User: The target is the dual-action ribosomal maturation protein DarP from a Pseudomonadales bacterium: MTEQDNFDWSQLPPSKSQRKRDMIGVQKLGEELTTLSKKQLDKLPLSAELRAGIAEFNRLPNKHEAKRRQLQFIGRLMRDADHEAIQQELDRMRTPDRAEVRRAQLIEQWAERLLGGSEDDINAFVDTWPLAERQAIRQILRNHGKDNEDSARVHRRRLLNYIKEFIE
The starting design is an 85-residue minibinder: MDFIELFLEKAGGDPKKAAELLAEFLLALLKEEGDEQRYDNLKFLGEVYLEEKDEESYFDFMEKQENVMREYEVSFEEVEEFYRQ

Structure prediction before any mutation:
């Protein structure tokens, strides 16, 4: 339990509207957990019960009424969870440190360089990160802009996804 | 400017339309990335939130999706290219 979980009931009782808004906020935090990847969920201080609740939500089909009820159940579990600690870790994930910002910038810079460049730029990338494969980069670049302009965005994203695995 | 402001601009300042545009972009992104679980969950959550008649709900929906955009390193240019017609 955090001190924020120990809301001070000795003050004047909150209005009916204030209590409703407070409950909605905790429920909304529980709903936010369903937008996270497994890697992100693994970093959060979640109880085994809450993790199981999210896993069940993910398993349920969208058109099944049970999925809506499961979302509500996750919201109820949040009332007993350390929601301040969970929110704090979510906020930390939203605030990348200087190294993460630099890495993101480097990924973008190399993607633009490779897309607008030549074989020399591919060689420069692989010289910097020797585990990268020239053939993979060439194939992604050959597909860029092929067929129509709408595919250019998808191929740019595929290049970003490939090169980011090597850039540290 | 943040992504919510970008989608609001594209929606002419209408928060419900902004949330719909953001959802449309992210559904396409998640499909392209093969992220089937979050594609299904986003589709479900969009239906839940966009049935509300409350601007706060539309903004809350959009704010919760920023984690997905950050995880996939979405750029403003990528969003612009998606809607360039």
């Amino acid at each position: 339990m955090t001190e924020q979980d120990n809301f001070d009931w000795s003050q004047l009782p909150p209005s009916k509207s204030q209590r409703k808004r407070d409950m909605i906020g905790v429920q909304k935090l529980g709903e936010e957990l369903t937008t996270l990847s497994k890697k992100q969920l693994d970093k959060l201080p979640l109880s085994a019960e809450l993790r199981a609740g999210i896993a069940e939500f993910n398993r349920l089909p969208n058109k099944h009424e049970a999925k809506r009820r499961q979302l509500q159940f996750i919201g109820r579990l949040m009332r007993d969870a350390d929601h301040e600690a969970i929110q704090q870790e979510l906020d930390r994930m939203r605030t990348p440190d200087r190294a993460e910002v630099r890495r993101a910038q480097l990924i973008e810079q190399w993607a633009e360089r490779l897309l607008g460049g030549s074989e020399d730029d591919i060689n420069a990338f692989v010289d910097t990160w020797p585990l990268a494969e020239r053939q993979a980069i060439r194939q992604i670049l050959r597909n860029h802009g092929k067929d129509n302009e709408d595919s250019a965005r998808v191929h740019r994203r595929r290049l970003l996804n490939y090169i980011k695995e090597f850039i540290e | 400017m943040d992504f919510i402001e970008l989608f609001l601009e594209k929606a002419g300042g209408d928060p419900k339309k902004a949330a719909e545009l953001l959802a449309e972009f992210l559904l396409a992104l998640l499909k392209e990335e093969g992220d089937e679980q979050r594609y299904d969950n986003l589709k479900f959550l969009g239906e839940v939130y966009l049935e509300e008649k409350d601007e706060e709900s539309y903004f809350d929906f959009m704010e919760k999706q920023e984690n997905v955009m950050r995880e996939y390193e979405v750029s403003f240019e990528e969003v612009e290219e998606f809607y360039r017609q």
Where do they meet?

Model: The site is mostly helical. Binder helix 3 lies against target Phe57, Asn58, Lys67, Arg68 and Leu71, while helix 4 runs past target Lys28, Leu36 and Arg94. Binder glutamates pair with target Arg103, Arg153 and Arg157.

All structures and binding effects here are computed predictions, not measurements. Each design is compared with the baseline, the best so far, and its mutations are kept only if it improves on it.

User: What does E71N do?

Model: Binder Glu71, on helix 4, grazes target Ser37, Gln40 and Lys164. The design is a much poorer predicted binder, with no reliable pose. Asparagine is shorter and uncharged, but such light contacts hardly explain so large a loss.

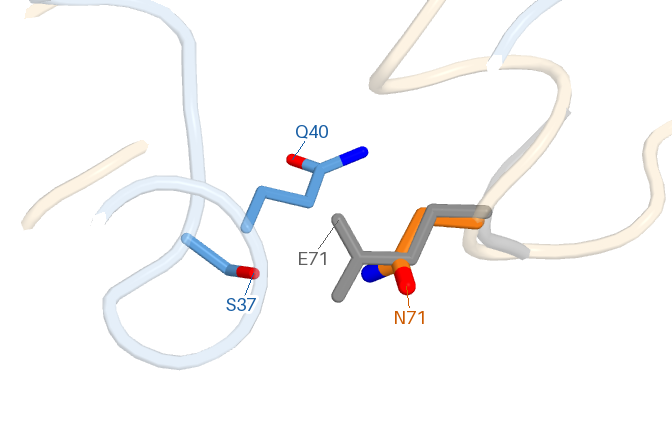
E71N overlaid on the baseline pose near target Ser37 and Gln40, with the old side chain gray, the new one orange and target residues blue. These views use one predicted model apiece and draw its polar contacts as dashes; only those that persist from model to model count as bonds in the text.

User: And D40Q+F44Y?

Model: On binder helix 3, Asp40 hydrogen-bonds through its backbone to target Asn62, and Phe44 rests against target Phe57, Asn62, Lys67 and Arg68. The pair gives a far poorer predicted binder. Gln40 adds a hydrogen bond to target Asn62, but Tyr44 keeps only Phe57 and Lys67, and binder Leu45 leaves target Leu71. The altered ring may sit less snugly, though either mutation could be responsible.

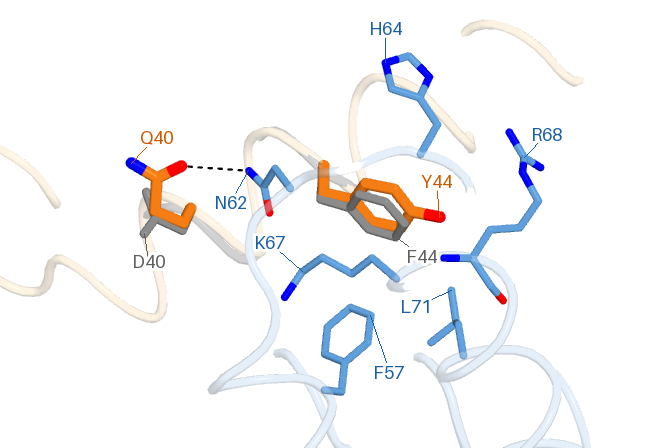
D40Q+F44Y with target Phe57, Asn62, Lys67 and Arg68.

User: What about F44Q+E71D?

Model: This replaces the same well-packed ring and the lightly touching Glu71. The result is a much poorer predicted binder, without a dependable pose. Both lost aromatic packing and a shorter acid could contribute.

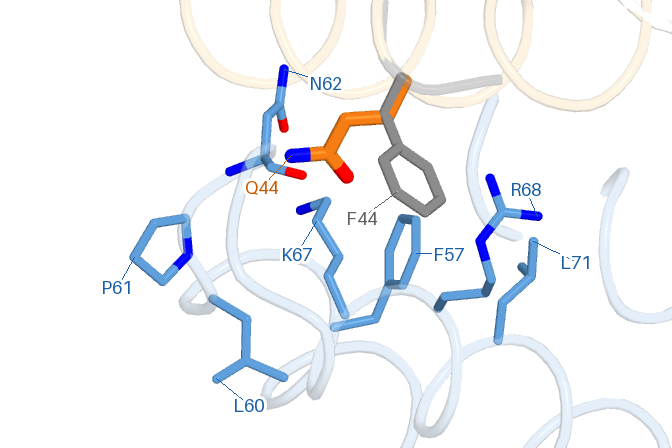
F44Q overlaid on the baseline pose among target Phe57, Asn62, Lys67 and Arg68.

User: How does K64Y+V68S fare?

Model: On binder helix 4, Lys64 lies against target Lys28 and Glu32, and Val68 brushes target Thr35. This is a far poorer predicted binder, and its placement is uncertain. Losing a positive charge beside the target's glutamate may hurt, but the serine's effect cannot be separated out.

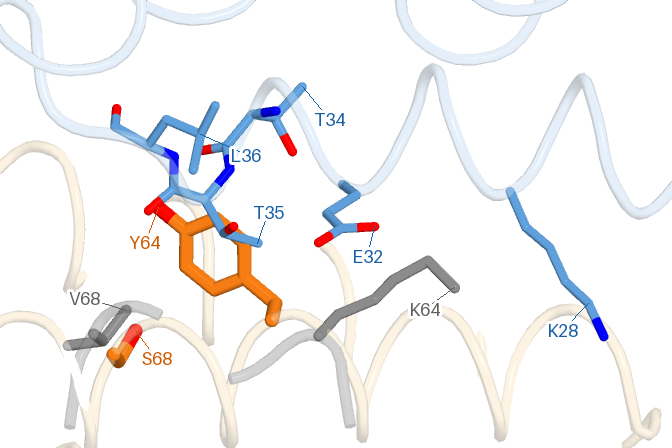
K64Y+V68S overlaid on the baseline pose near target Lys28, Glu32 and Thr35.

User: What happens with E71Q?

Model: Glu71, at the edge of target Ser37, Gln40 and Lys164, keeps its length but loses its charge. That makes a poorer predicted binder. Gln71 grazes the same residues, while binder Phe44 loses target Asn62 and binder Leu45 loses target Leu71. Since asparagine costs more, both charge and reach probably matter.

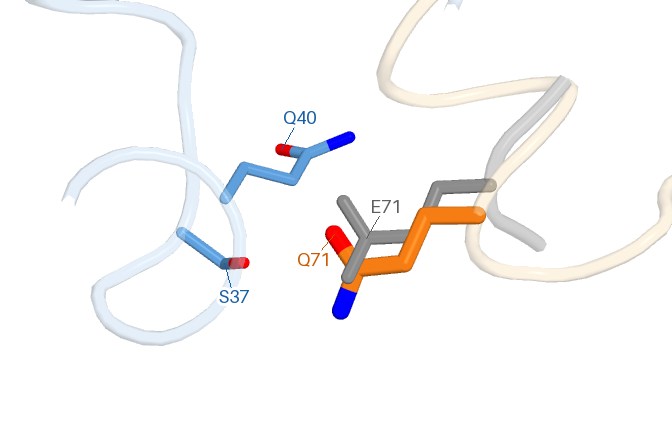
E71Q beside target Ser37 and Gln40.

User: And F44I+E78R?

Model: Besides Phe44's packing around target Phe57, this changes binder Glu78 on helix 5, which forms salt bridges with target Arg153 and Arg157. The design is a much poorer predicted binder, and no convincing pose emerges. Arginine would face like charges and isoleucine lacks the ring's broad face, so both are suspects.

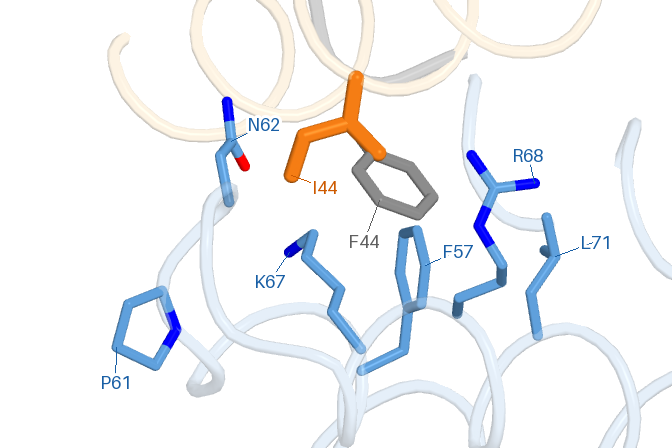
F44I overlaid on the baseline pose among target Phe57, Asn62, Lys67 and Arg68.

User: What does L45Y do?

Model: Binder Leu45, on helix 3, makes a hydrophobic contact with target Leu71. Tyrosine yields a far poorer predicted binder with no settled pose. An aromatic ring may be too bulky for this space.

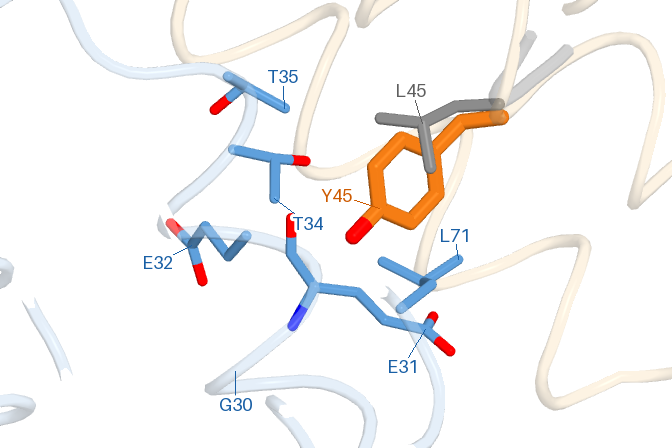
L45Y overlaid on the baseline pose near target Glu31, Thr34, Thr35 and Leu71.

User: How about R38Y?

Model: Binder Arg38, also on helix 3, hydrogen-bonds to the backbone of target Thr35 and leans on target Ser37. The mutant is a much poorer predicted binder and cannot be placed reliably. A rigid ring probably cannot follow this surface as flexible arginine does.

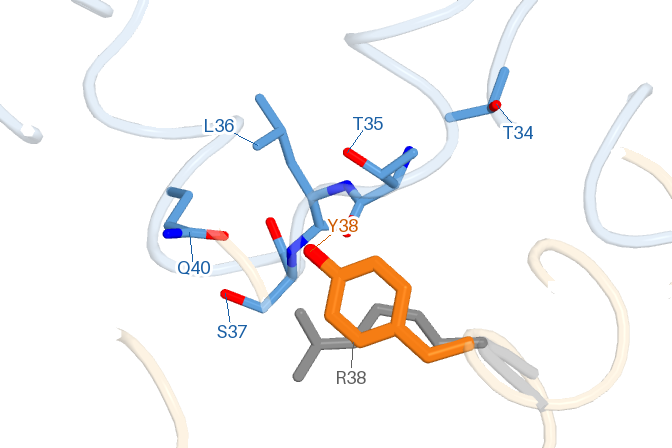
R38Y overlaid on the baseline pose near target Thr35, Leu36 and Ser37.

User: And Q37K?

Model: Binder Gln37, on helix 3, sits against target Asn58 and hydrogen-bonds to it. With lysine, the design is a far poorer predicted binder, lacking a trustworthy pose. A neutral amide both donates and accepts hydrogen bonds, which may suit the target's asparagine better than a charged group.

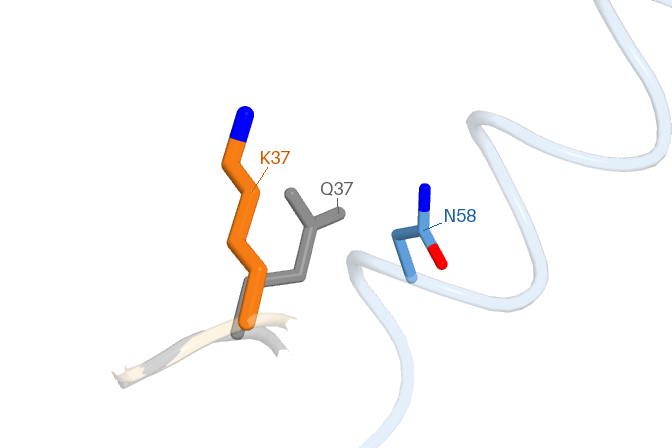
Q37K overlaid on the baseline pose beside target Asn58.

User: What about N67L?

Model: Binder Asn67, on helix 4, rests on target Leu36. The design is a better predicted binder and becomes the baseline. Leu67 keeps that contact, reaches target Met93 and Arg94, and hydrogen-bonds through its backbone to target Gln40. Binder Lys64 also gains target Glu31, and binder Glu66 gains target Arg94. Leucine likely suits this largely nonpolar patch better than an amide.

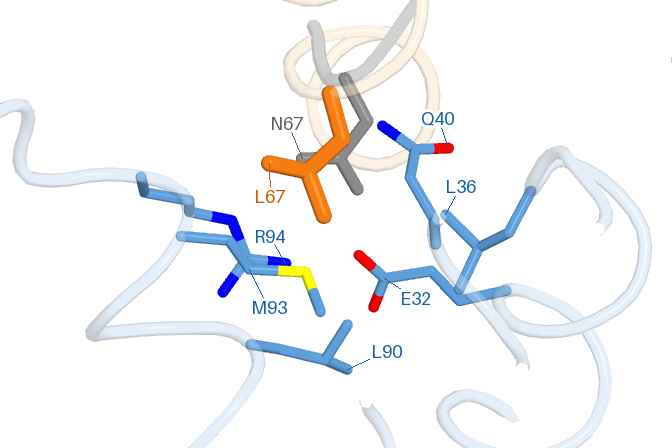
N67L with target Leu36, Gln40, Met93 and Arg94.

User: How does D60E+E73D fare?

Model: Binder Asp60, on helix 4, now only skims target Lys28, and Glu73, in a binder loop, forms a salt bridge with target Arg103. Together the mutations make a poorer predicted binder. Glu60 bridges to target Lys28, and Asp73 to target Arg103 and Lys164, but the new contacts of binder Lys64 and Glu66 disappear. The added charge pairs may not repay that lost packing.

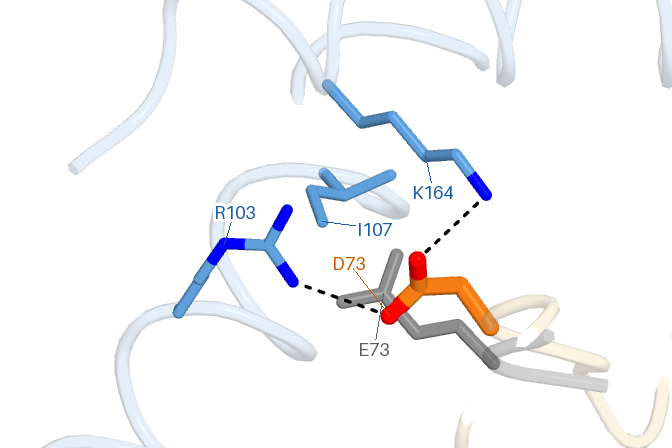
E73D with target Arg103, Ile107 and Lys164.

User: And V48I?

Model: Binder Val48, on helix 3, just reaches target Arg68. Isoleucine gives a better predicted binder, so it joins Leu67 in the baseline. It lightly touches target Arg68 and Leu71, and its extra carbon may fill a small gap. Elsewhere, binder Asp60 gains a salt bridge to target Lys28, and binder Glu77 no longer sits near the like-charged target Glu108.

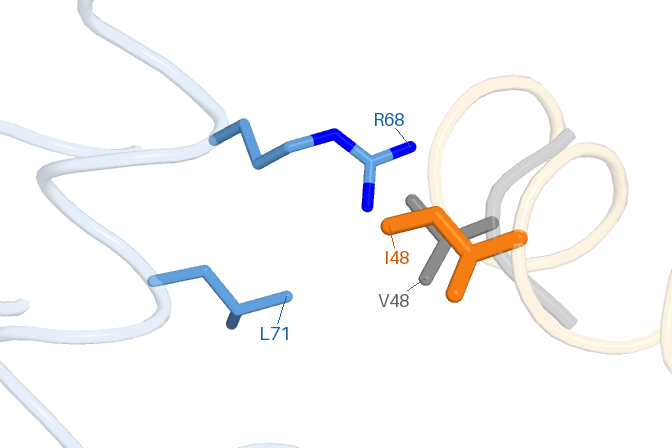
V48I beside target Arg68 and Leu71.

User: What happens with Q65T+Y72L?

Model: On binder helix 4, Gln65 brushes target Thr35, and Tyr72 hydrogen-bonds through its backbone to target Arg157. This is a better predicted binder, and both mutations carry forward. Thr65 has no lasting target contact, and Leu72 keeps the backbone bond. Binder Leu67 gains target Leu90, while binder Glu33 loses packing on target Arg157 and binder Glu71 loses a hydrogen bond to target Ser37. Helix 4 may settle differently, but the contacts do not show which mutation helps.

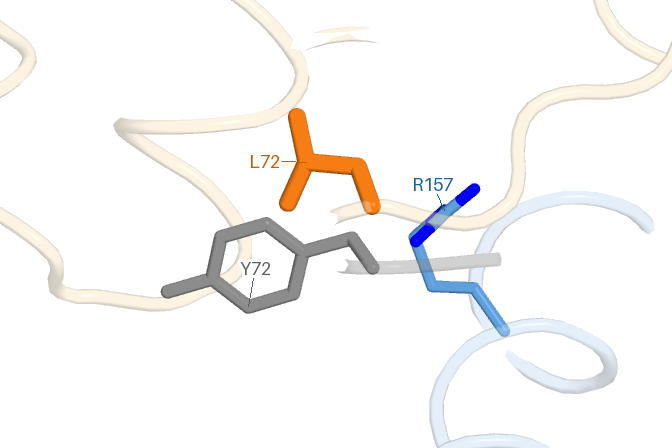
Y72L beside target Arg157.

User: What does L45F+E66Q do?

Model: Binder Leu45 touches target Leu71, and binder Glu66 now packs and forms a salt bridge with target Arg94. The combination is a much poorer predicted binder with an uncertain pose. As with tyrosine, a ring may crowd position 45, though removing Glu66's charge could also be costly.

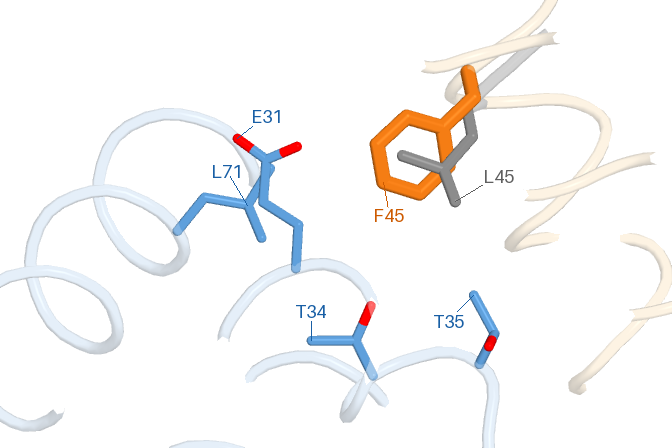
L45F near target Glu31, Thr34, Thr35 and Leu71.

User: How about K64N?

Model: Binder Lys64 now spans target Lys28, Glu31 and Glu32, with its backbone bonded to target Thr35. Asparagine leaves a far poorer predicted binder and no reliable pose. This mutation stands alone, suggesting that the position needs lysine's long, positive side chain, which tyrosine also fails to supply.

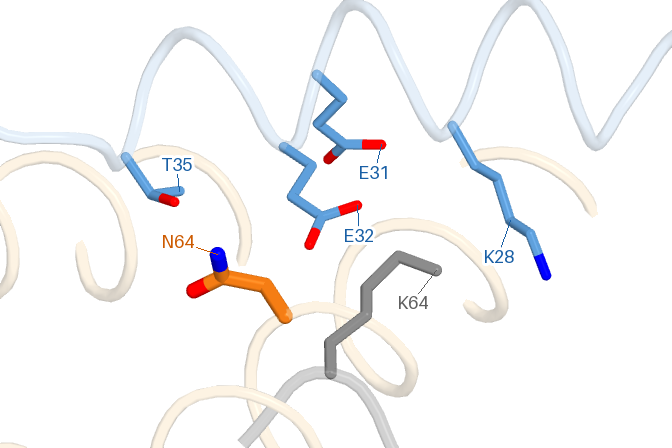
K64N with target Lys28, Glu31, Glu32 and Thr35.

User: And Q37E?

Model: Binder Gln37 still packs and hydrogen-bonds with target Asn58. The design is a much poorer predicted binder, with no dependable placement. Glutamate keeps the shape but cannot donate a hydrogen bond. Since either charge fares badly here, the neutral amide seems to be what counts.

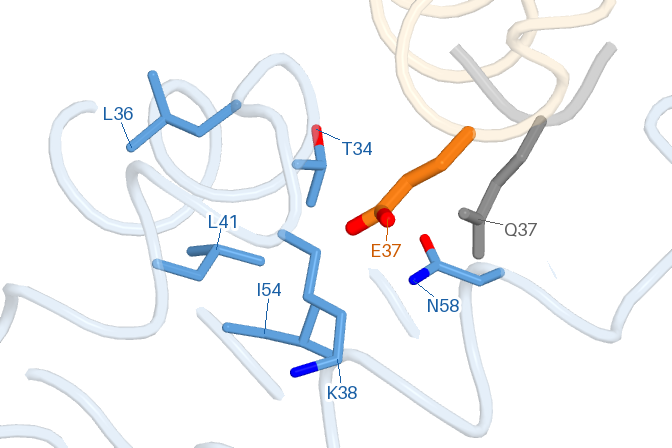
Q37E overlaid on the baseline pose near target Lys38, Ile54 and Asn58.

User: What about D60E alone?

Model: Binder Asp60 lies against target Lys28 and forms a salt bridge with it. The design is an about equally good predicted binder, so the baseline stays. Glu60 keeps both interactions, and binder Glu73 gains a bridge to target Lys164, while binder Leu45 and Lys64 lose some packing. This points to E73D as the likelier cause of the earlier pair's loss, although the baseline has since changed.

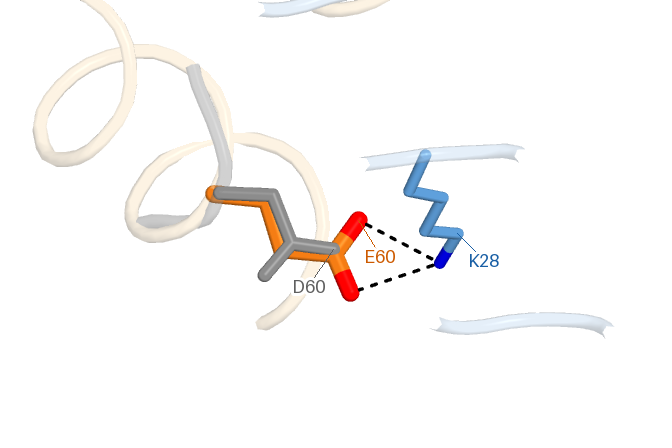
D60E beside target Lys28.

User: Which design is best overall?

Model: The one carrying V48I+Q65T+N67L+Y72L is a far better predicted binder than the start, with a confidently modelled interface: MDFIELFLEKAGGDPKKAAELLAEFLLALLKEEGDEQRYDNLKFLGEIYLEEKDEESYFDFMEKTELVMRELEVSFEEVEEFYRQ

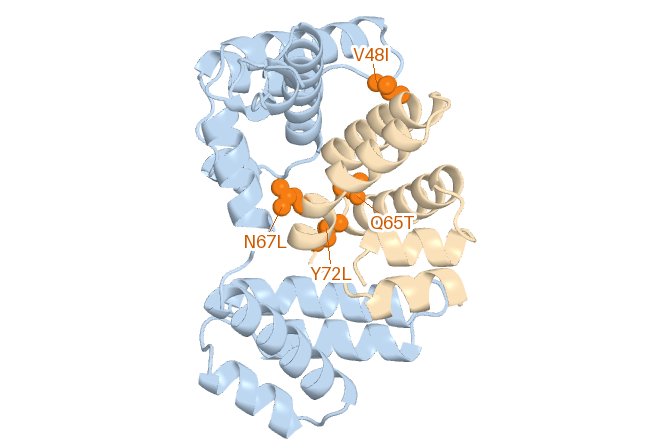
The final complex, with the target pale blue, the binder pale orange and side chains that differ from the start as orange spheres.

User: So what does this target want from a binder?

Model: The predictions favor aliphatic side chains on its nonpolar patches: binder Leu67 against target Leu36, Leu90 and Met93, and binder Leu45 and Ile48 near target Leu71 and Arg68. They also favor keeping binder Phe44 by target Phe57, though it is only ever changed alongside another mutation. Thr65 and Leu72 are supported only as a pair.

Among the binder's polar positions, they favor a neutral amide at 37 for target Asn58, arginine at 38, lysine at 64 by target Glu31 and Glu32, and glutamate at 71. Either acid serves at 60. Binder Glu32, Glu33, Glu66, Glu73 and Glu78 match the target's arginines, though none is tested alone.

They argue against rings at 38 or 45, a charge at 37, a short neutral residue at 64, and an amide at 71.